The starting design is a 116-residue nanobody modelled against a minor capsid protein from Cellulosimicrobium, or possibly one domain of that protein. Binding has not been measured, and every structure and outcome described here is a computed prediction.

Target sequence: MRAKQVGRAVAQQLAAAGVGTWNPDGVFTAGQTAITLKQVPPNPDRVISVTVYNVDEDPDPRSVTQAWSVQVRTRAPGIPDEVDELADDAHDALECHHTQWPEGVFVQRAHRHNFAPIGPDGNRRHERVDNYRIITAR

Starting nanobody: QVQLVESGGGLVQPGGRLRLSCAASGFTGTILGMQWYRQSPGTERELVAAISKSITTTDYGDSVKGRFTISRDNAKTTVYLEMNSLKPEDTATYYCSAWSNQREYWGRGTQVTVSS

This is the structural model for those sequences.
């Protein structure tokens, strides 16, 4: 299983739960929450950016289990509580065990193990990162 | 018992208006997104509109942008679809869906027919 597949699965799981809009062509309207991979676009104001940044594999070549490190970065305008609500909605969509996700990804466990505020950007939009451990089986 | 019940469908002339409602009941967990889908015979279901739990995030299918508006009540258990400038190609069964407890739930649908 590859990082690109895992990232798309996270993005599509978020979209399926109704937390945001996944569009691989990268075109969004102002009323959408954009779900993106790796980047935080200048628009729209509401964004969920998914970055897969590590994998731990069992050294046994017969093992099918992989443990992925995935960062979910959220941005929202307005008061700081708005970004926290968006991040909590993402958490409710992703926190699970023994669940089939899109892209043929079977998730044994997805767990948020920490989160931290990043603070506002230069346009009064607040950002936050939530770090997930996602254990998959091939 | 979890239920989603659509209402408000019917027969309307092109250019007309309809308002669909979907009432959710029996859910024990948090309802995240609520959506409207539609399906014509011989086609796959397509997303019409989606609204988040916080109601601050909406999404629309390309064919309905600017004509349809999704909204959700303060209790977050009823979702609406305001349909304006209706076209014959909007004729379909409209289904409500809601996401809760890692599952997607579906209503039975309501028929919308736009005839010239």
């Amino acid at each position: 299983m590859r990082a690109k597949q895992v990232g798309r699965a996270v993005a599509q799981q978020l979209a399926a739960a109704g937390v945001g809009t996944w569009n691989p062509d990268g075109v969004f309207t102002a009323g959408q929450t954009a779900i993106t991979l790796k980047q935080v676009p200048p628009n729209p104001d509401r964004v969920i950016s998914v970055t897969v940044y590590n994998v731990d594999e069992d050294p046994d070549p017969r093992s099918v289990t992989q443990a992925w490190s995935v960062q979910v970065r959220t941005r929202a305008p307005g008061i700081p509580d708005e970004v926290d609500e968006l991040a909590d909605d993402a958490h409710d969509a992703l926190e699970c065990h023994h669940t089939q996700w899109p892209e043929g990804v079977f998730v044994q466990r997805a767990h948020r193990h920490n989160f931290a505020p990043i603070g506002p950007d230069g346009n009064r939009r607040h950002e936050r990162v939530d770090n997930y451990r996602i254990i998959t089986a091939r | 018992q979890v239920q989603l019940v659509e209402s408000g469908g019917g027969l309307v002339q092109p250019g007309g208006r309809l308002r669909l409602s979907c009432a959710a009941s029996g859910f024990t967990g948090t309802i995240l997104g609520m959506q409207w889908y539609r399906q014509s015979p011989g086609t796959e279901r397509e997303l019409v509109a989606a609204i988040s739990k916080s109601i601050t995030t909406t999404d629309y299918g390309d064919s309905v942008k600017g004509r349809f508006t999704i909204s959700r009540d303060n209790a977050k258990t009823t979702v609406y679809l305001e349909m304006n400038s209706l076209k014959p190609e909007d004729t379909a069964t409209y289904y409500c869906s809601a996401w809760s407890n890692q599952r997607e739930y579906w209503g039975r649908g309501t028929q919308v027919t736009v005839s010239s």

Residues are numbered sequentially along each chain, without an antibody numbering scheme. All three of the nanobody's binding loops meet the target. In CDR1, Leu32 rests against the target's helical residues Ala17, Asp92 and Ala93, while Gly33 forms a backbone-to-backbone hydrogen bond with Ala17. CDR2 is more polar: Lys53 makes a salt bridge with target Asp89, Thr56 hydrogen-bonds to Arg46, and Thr57 and Asp59 engage the target loop residues Thr21, Gln32 and Thr33. In CDR3, Trp99 lies on target Ala16, Ala17 and Ala93, and Gln102 touches Cys96 and hydrogen-bonds to the backbone of Asp92 and Glu95.

Each candidate is built from the best design so far, called the template, and compared with it. Substitutions always refer to the nanobody.

The first candidate changes Gln35 to Glu in CDR1, and predicted binding is weaker. Gln35 has no consistent contact with the target, yet the candidate cannot be placed with confidence. The contacts do not explain this, although a new negative charge may be costly at a partly enclosed position. Gln35 stays.

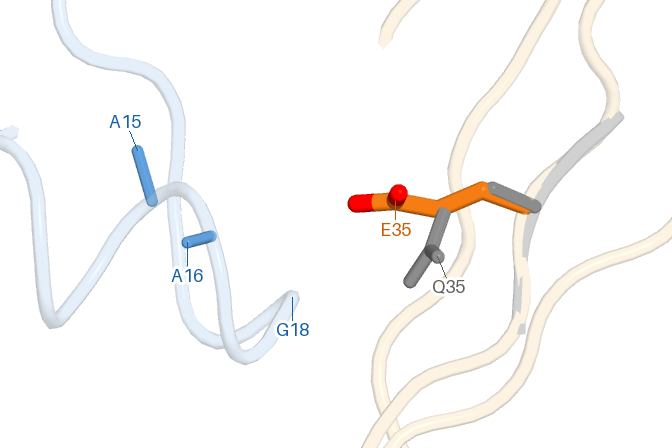
Gln35 to Glu, laid onto the template's pose near target Ala15, Ala16 and Gly18, with the old side chain gray, the new one orange and the target's residues blue. Throughout, dashed lines are the polar contacts of just the one model drawn; only those that persist from model to model count as bonds in the text.

With Gly33 changed to Asp, the nanobody is expected to be a weaker binder. The glycine's backbone bond to target Ala17 requires the two chains to approach closely, and no reliable pose emerges with aspartate. A side chain here probably obstructs that approach, so the template keeps its glycine.

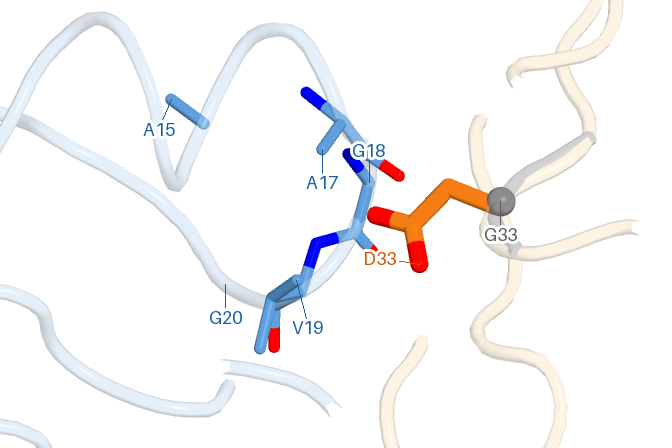
Gly33 to Asp, laid onto the template's pose beside target Ala17, Gly18 and Val19.

Changing Leu32 to Tyr also weakens predicted binding. Leucine sits against target Ala17, Asp92 and Ala93, whereas the tyrosine candidate has no well-defined placement. A long, rigid ring may fit poorly against helical surfaces that accommodate leucine. The substitution is dropped.

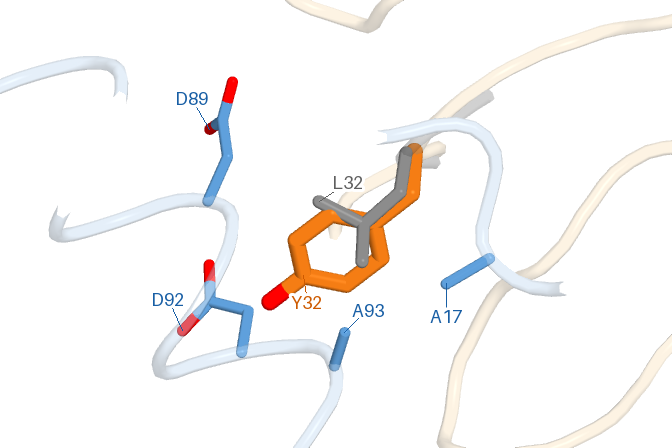
Leu32 to Tyr, laid onto the template's pose with target Ala17, Asp89, Asp92 and Ala93.

In CDR3, Gln102 to Met gives stronger predicted binding. Methionine gives up the polar amide and instead lies against target Asp92 and Glu95, while its own backbone hydrogen-bonds to that of Asp92. Its flexible, nonpolar side chain plausibly suits this surface and is cheaper to remove from water.

CDR2 adjusts as well. Ser52 now touches target Gly18, and Lys53 gains a backbone bond to Gly18 and a salt bridge with Glu85, while the hydrogen bonds from Thr56 to target Arg46 and from Thr57 to target Thr33 disappear. The benefit may therefore be spread across the interface. This candidate becomes the template.

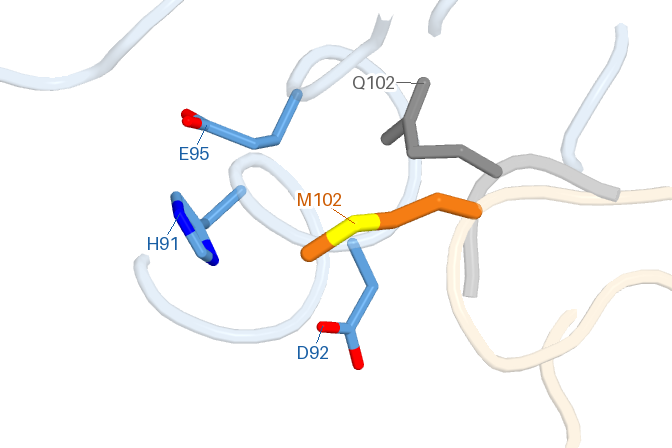
Gln102 to Met near target His91, Asp92 and Glu95, with the old binder laid onto the new pose.

The next candidate combines Gln35 to Met with Ser52 to Gln, and predicted binding is essentially unchanged. Methionine only grazes target Ala16, as Gln35 does in this template. Gln52 keeps the serine's contact with target Gly18 and reaches farther, touching Gly20 and hydrogen-bonding to its backbone and to Thr21. However, the nanobody's Thr57 loses its hold on Thr21, so one set of contacts may simply replace another. Neither substitution is kept.

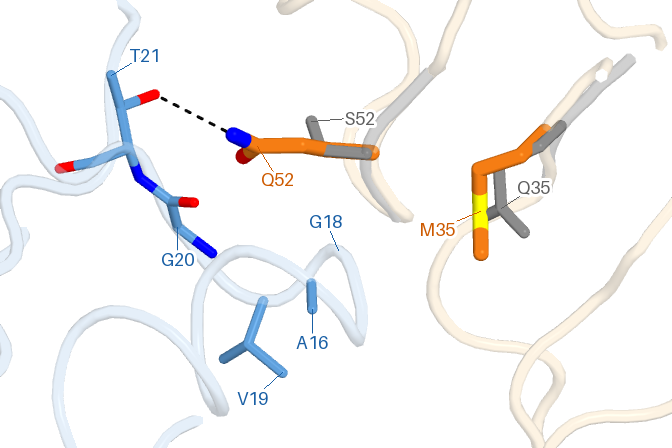
Ser52 to Gln and Gln35 to Met, with target Ala16, Gly18, Gly20 and Thr21.

Thr58 to Arg in CDR2, together with Glu104 to Gln in CDR3, is expected to make a stronger binder. Neither position touches the target consistently before or after, so direct contacts offer no explanation. Both substitutions make the nanobody's net charge more positive, which could help at a site rich in aspartate and glutamate, but their effects cannot be separated. Both pass into the template.

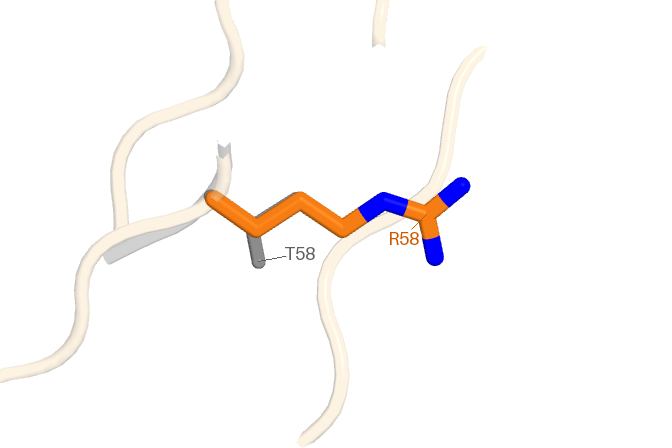
Thr58 to Arg, with no target residue close enough to be drawn.

Predicted binding is much weaker when Leu32 to Phe is paired with Ser52 to Trp. In the template, Leu32 contacts target Ala17, Asp89 and Asp92, and Ser52 lies against Gly18. With aromatic rings at both positions, no dependable pose is found. Crowding is a likely cause, though either substitution could be responsible, and both are discarded.

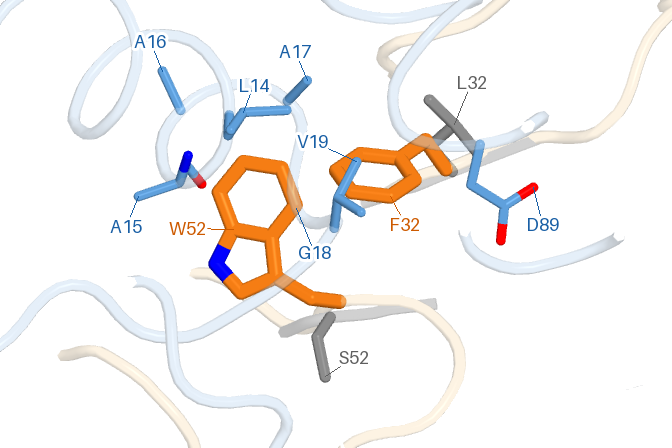
Leu32 to Phe and Ser52 to Trp, laid onto the template's pose near target Ala17, Gly18 and Asp89.

A candidate carrying Ser52 to Phe and Trp99 to Phe is likewise expected to be a much weaker binder. The template's Trp99 covers target Ala16 and Ala17 and hydrogen-bonds to the backbone of Ala16, a bond that a phenylalanine ring cannot make. Phe52, meanwhile, adds bulk where serine meets target Gly18. The candidate's placement is uncertain, and this pair alone cannot show which change matters. The template stands.

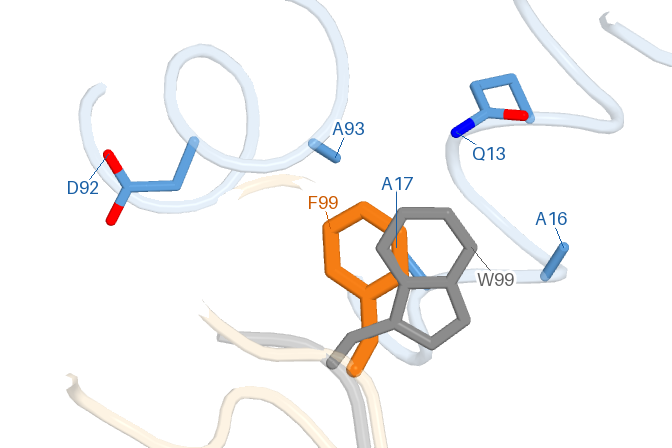
Trp99 to Phe, with target Gln13, Ala16, Ala17, Asp92 and Ala93.

For Thr56 to Val in CDR2, predicted binding is weaker. Threonine touches target Gly31 and hydrogen-bonds to its backbone. Valine has nearly the same shape but no hydroxyl, and it settles against Glu82 and Leu86 on a target helix instead. The pose shifts, and Met102 loses its backbone bond to target Asp92. In this background, the new packing apparently does not repay what is lost, so Thr56 stays.

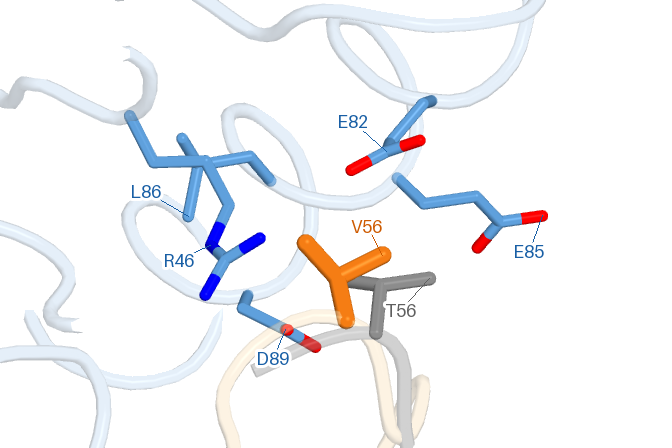
Thr56 to Val near target Glu82, Glu85 and Leu86, with the old binder laid onto the new pose.

Changing Thr56 to His yields what is expected to be a stronger binder. Histidine also leaves target Gly31, but it lies against Arg46, where a flat ring can make favorable contact with an arginine side chain. Its neighbors take up the target loop: Thr57 touches Gln32 and hydrogen-bonds to Thr33, and Arg58 makes a backbone bond with Gly31. Lys53 gives up its bond to target Gly18, its salt bridge with Glu85 and its packing against Asp89. The exchange appears favorable overall, and His56 enters the template.

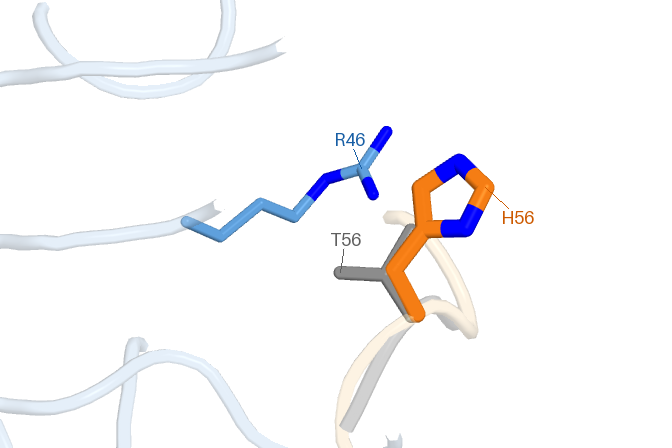
Thr56 to His beside target Arg46, with the old binder laid onto the new pose.

Leu32 to Ile makes predicted binding much weaker. Leucine in this template nestles among target Ala17, Asp89, Asp92 and Ala93, but its isomer gives no trustworthy pose. Isoleucine branches closer to the backbone, which may disturb either the fit or the CDR1 conformation. Taken with the tyrosine result, this suggests that position 32 depends on shape as well as hydrophobicity. Leucine is retained.

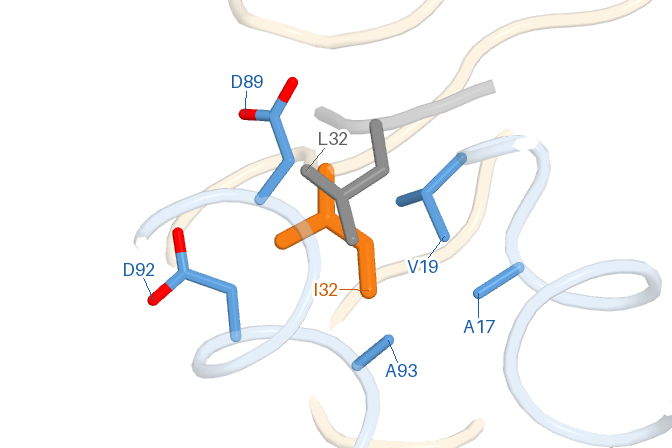
Leu32 to Ile, with target Ala17, Asp89, Asp92 and Ala93.

With Ser52 changed to Arg, the nanobody is expected to be a much weaker binder. Serine makes only slight contact with target Gly18 here, yet the arginine candidate finds no convincing placement. Glutamine was tolerated in an earlier pair, so some extra length is acceptable. Arginine may be too large, or its charge may be unwelcome near target Arg46. Ser52 remains.

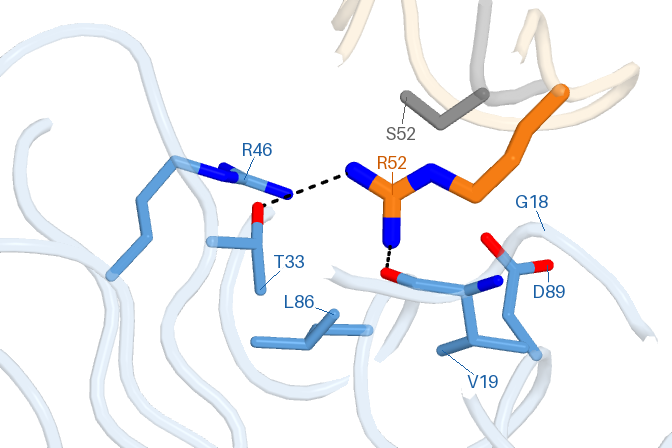
Ser52 to Arg, with target Gly18, Val19, Arg46 and Asp89.

Predicted binding is also much weaker for Gly33 to Tyr. As with aspartate, a backbone bond to target Ala17 gives way to an uncertain pose. Since two chemically different side chains both do poorly, lack of room is the simplest inference, and glycine is kept.

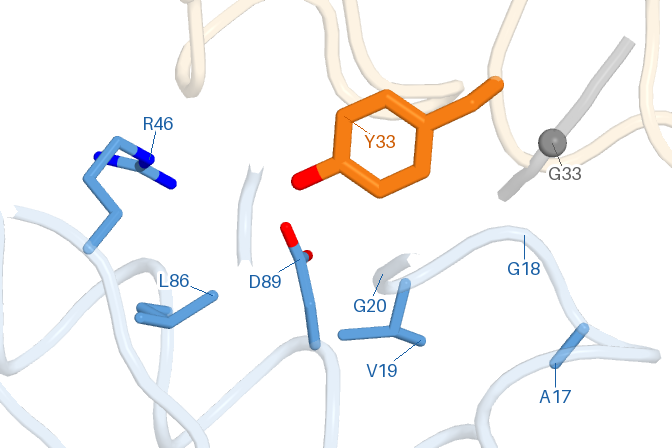
Gly33 to Tyr, with target Ala17, Gly18, Val19 and Leu86.

Combining Lys53 to Met, His56 to Glu and Met102 to His gives much weaker predicted binding. Met53 cannot replace the salt bridge to target Asp89, and Glu56 removes the ring that lies against Arg46. His102 puts a polar ring where methionine now contacts target Ala93, Leu94, Cys96 and Thr99. The nanobody also becomes more negative toward an acidic site. No clear pose results, and the loss cannot be assigned to any one substitution. None is carried forward.

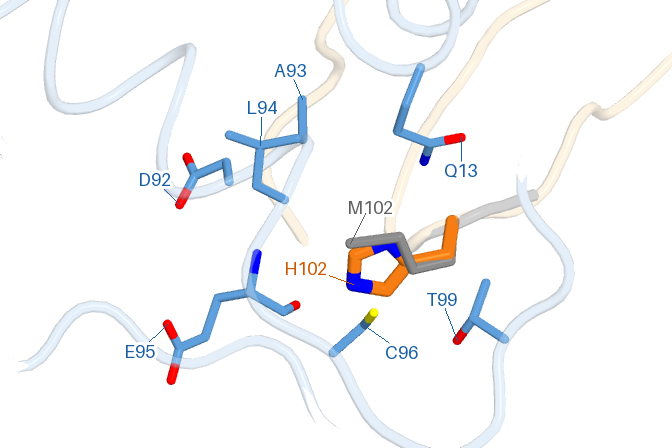
Met102 to His, laid onto the template's pose near target Ala93, Leu94, Cys96 and Thr99.

The candidate with Ile55 to Glu, His56 to Val and Trp99 to Phe is expected to be a much stronger binder. Position 55 has no consistent target contact as either residue. Val56 leaves target Arg46 for Glu82, Glu85 and Leu86, and Phe99 still covers Ala16 and Ala17 but, unlike the tryptophan, does not reach Ala93. New polar contacts appear elsewhere: Gln35 hydrogen-bonds to the backbone of target Ala15, Ser52 hydrogen-bonds to Asp89, and Lys53 forms a salt bridge with Asp92. Leu32 loses contact with target Ala17, Asp89 and Ala93.

This candidate differs from the earlier Val56 candidate only by Glu55 and Phe99, so one or both of these evidently change how that design fares. Perhaps the smaller ring lets the nanobody settle differently against the helices. The result also makes Phe52 the likelier culprit in the earlier phenylalanine pair, although the backgrounds differ. All three substitutions join the template.

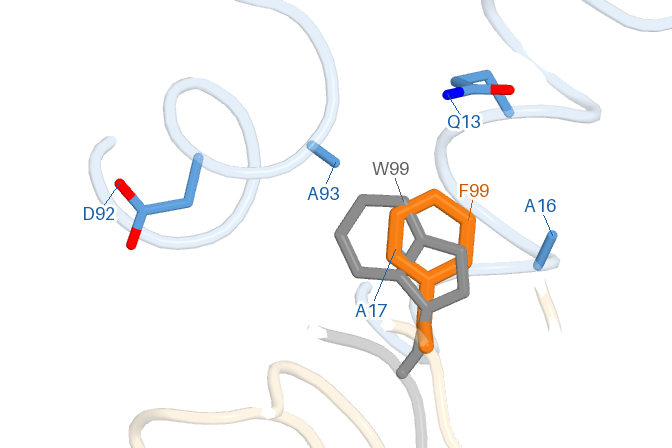
Trp99 to Phe, with target Gln13, Ala16, Ala17, Asp92 and Ala93.

When Asp59 is changed to Ala, predicted binding is much weaker. The aspartate hydrogen-bonds to target Thr21 and to the backbone of Thr21 and Thr33, and it rests against Gln32 and Thr33. Alanine merely brushes Thr21. Other hydrogen bonds go too: Gln35 to target Ala15, and framework residues Tyr60 and Lys65 to target Gln32 and Ala30. The carboxylate appears to anchor this side of the interface, so it is kept.

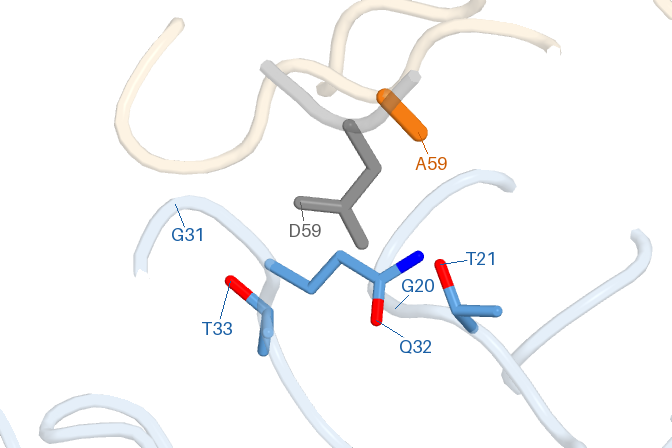
Asp59 to Ala, with target Thr21, Gln32 and Thr33.

The best design overall is the candidate that introduces Glu55, Val56 and Phe99 alongside the inherited Arg58, Met102 and Gln104. Its interface is modelled with confidence, and it is expected to be a much stronger binder than the starting nanobody.

Final nanobody: QVQLVESGGGLVQPGGRLRLSCAASGFTGTILGMQWYRQSPGTERELVAAISKSEVTRDYGDSVKGRFTISRDNAKTTVYLEMNSLKPEDTATYYCSAFSNMRQYWGRGTQVTVSS

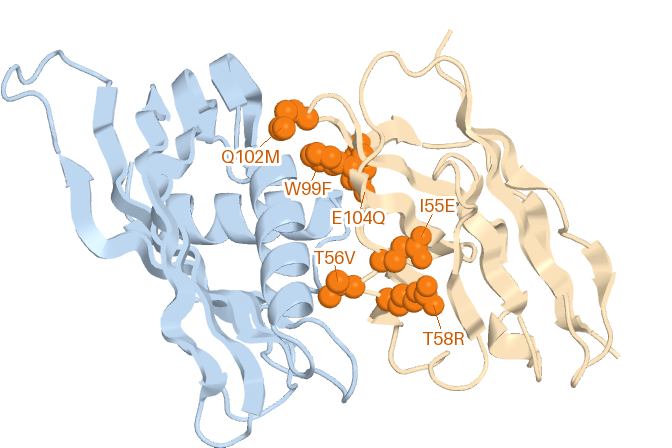
The whole final complex, with the target pale blue, the binder pale orange and the side chains that differ from the start as orange spheres.

Against the target's helices, the predictions favor close backbone approach and nonpolar side chains of the appropriate shape. Gly33 bonds to target Ala17, Leu32 rests on Asp92, Phe99 covers Ala16 and Ala17, and Met102 spans Ala93, Cys96 and Thr99. Val56 fits against target Glu82, Glu85 and Leu86, but is favored only in the company of Glu55 and Phe99.

Around this packing, the predictions favor well-placed polar groups: serines at 52 and 54 for target Asp89, a positive Lys53 for Asp92, and Gln35 for the backbone of Ala15. The target's loops are held by Thr57, which bonds to Val19 and Thr33, and especially by the carboxylate of Asp59, with support from Tyr60 and Lys65. The changes to avoid, on these predictions, are adding a side chain at 33, replacing Leu32 with isoleucine or an aromatic residue, placing arginine or probably a large ring at 52, introducing glutamate at 35, and removing the carboxylate at 59.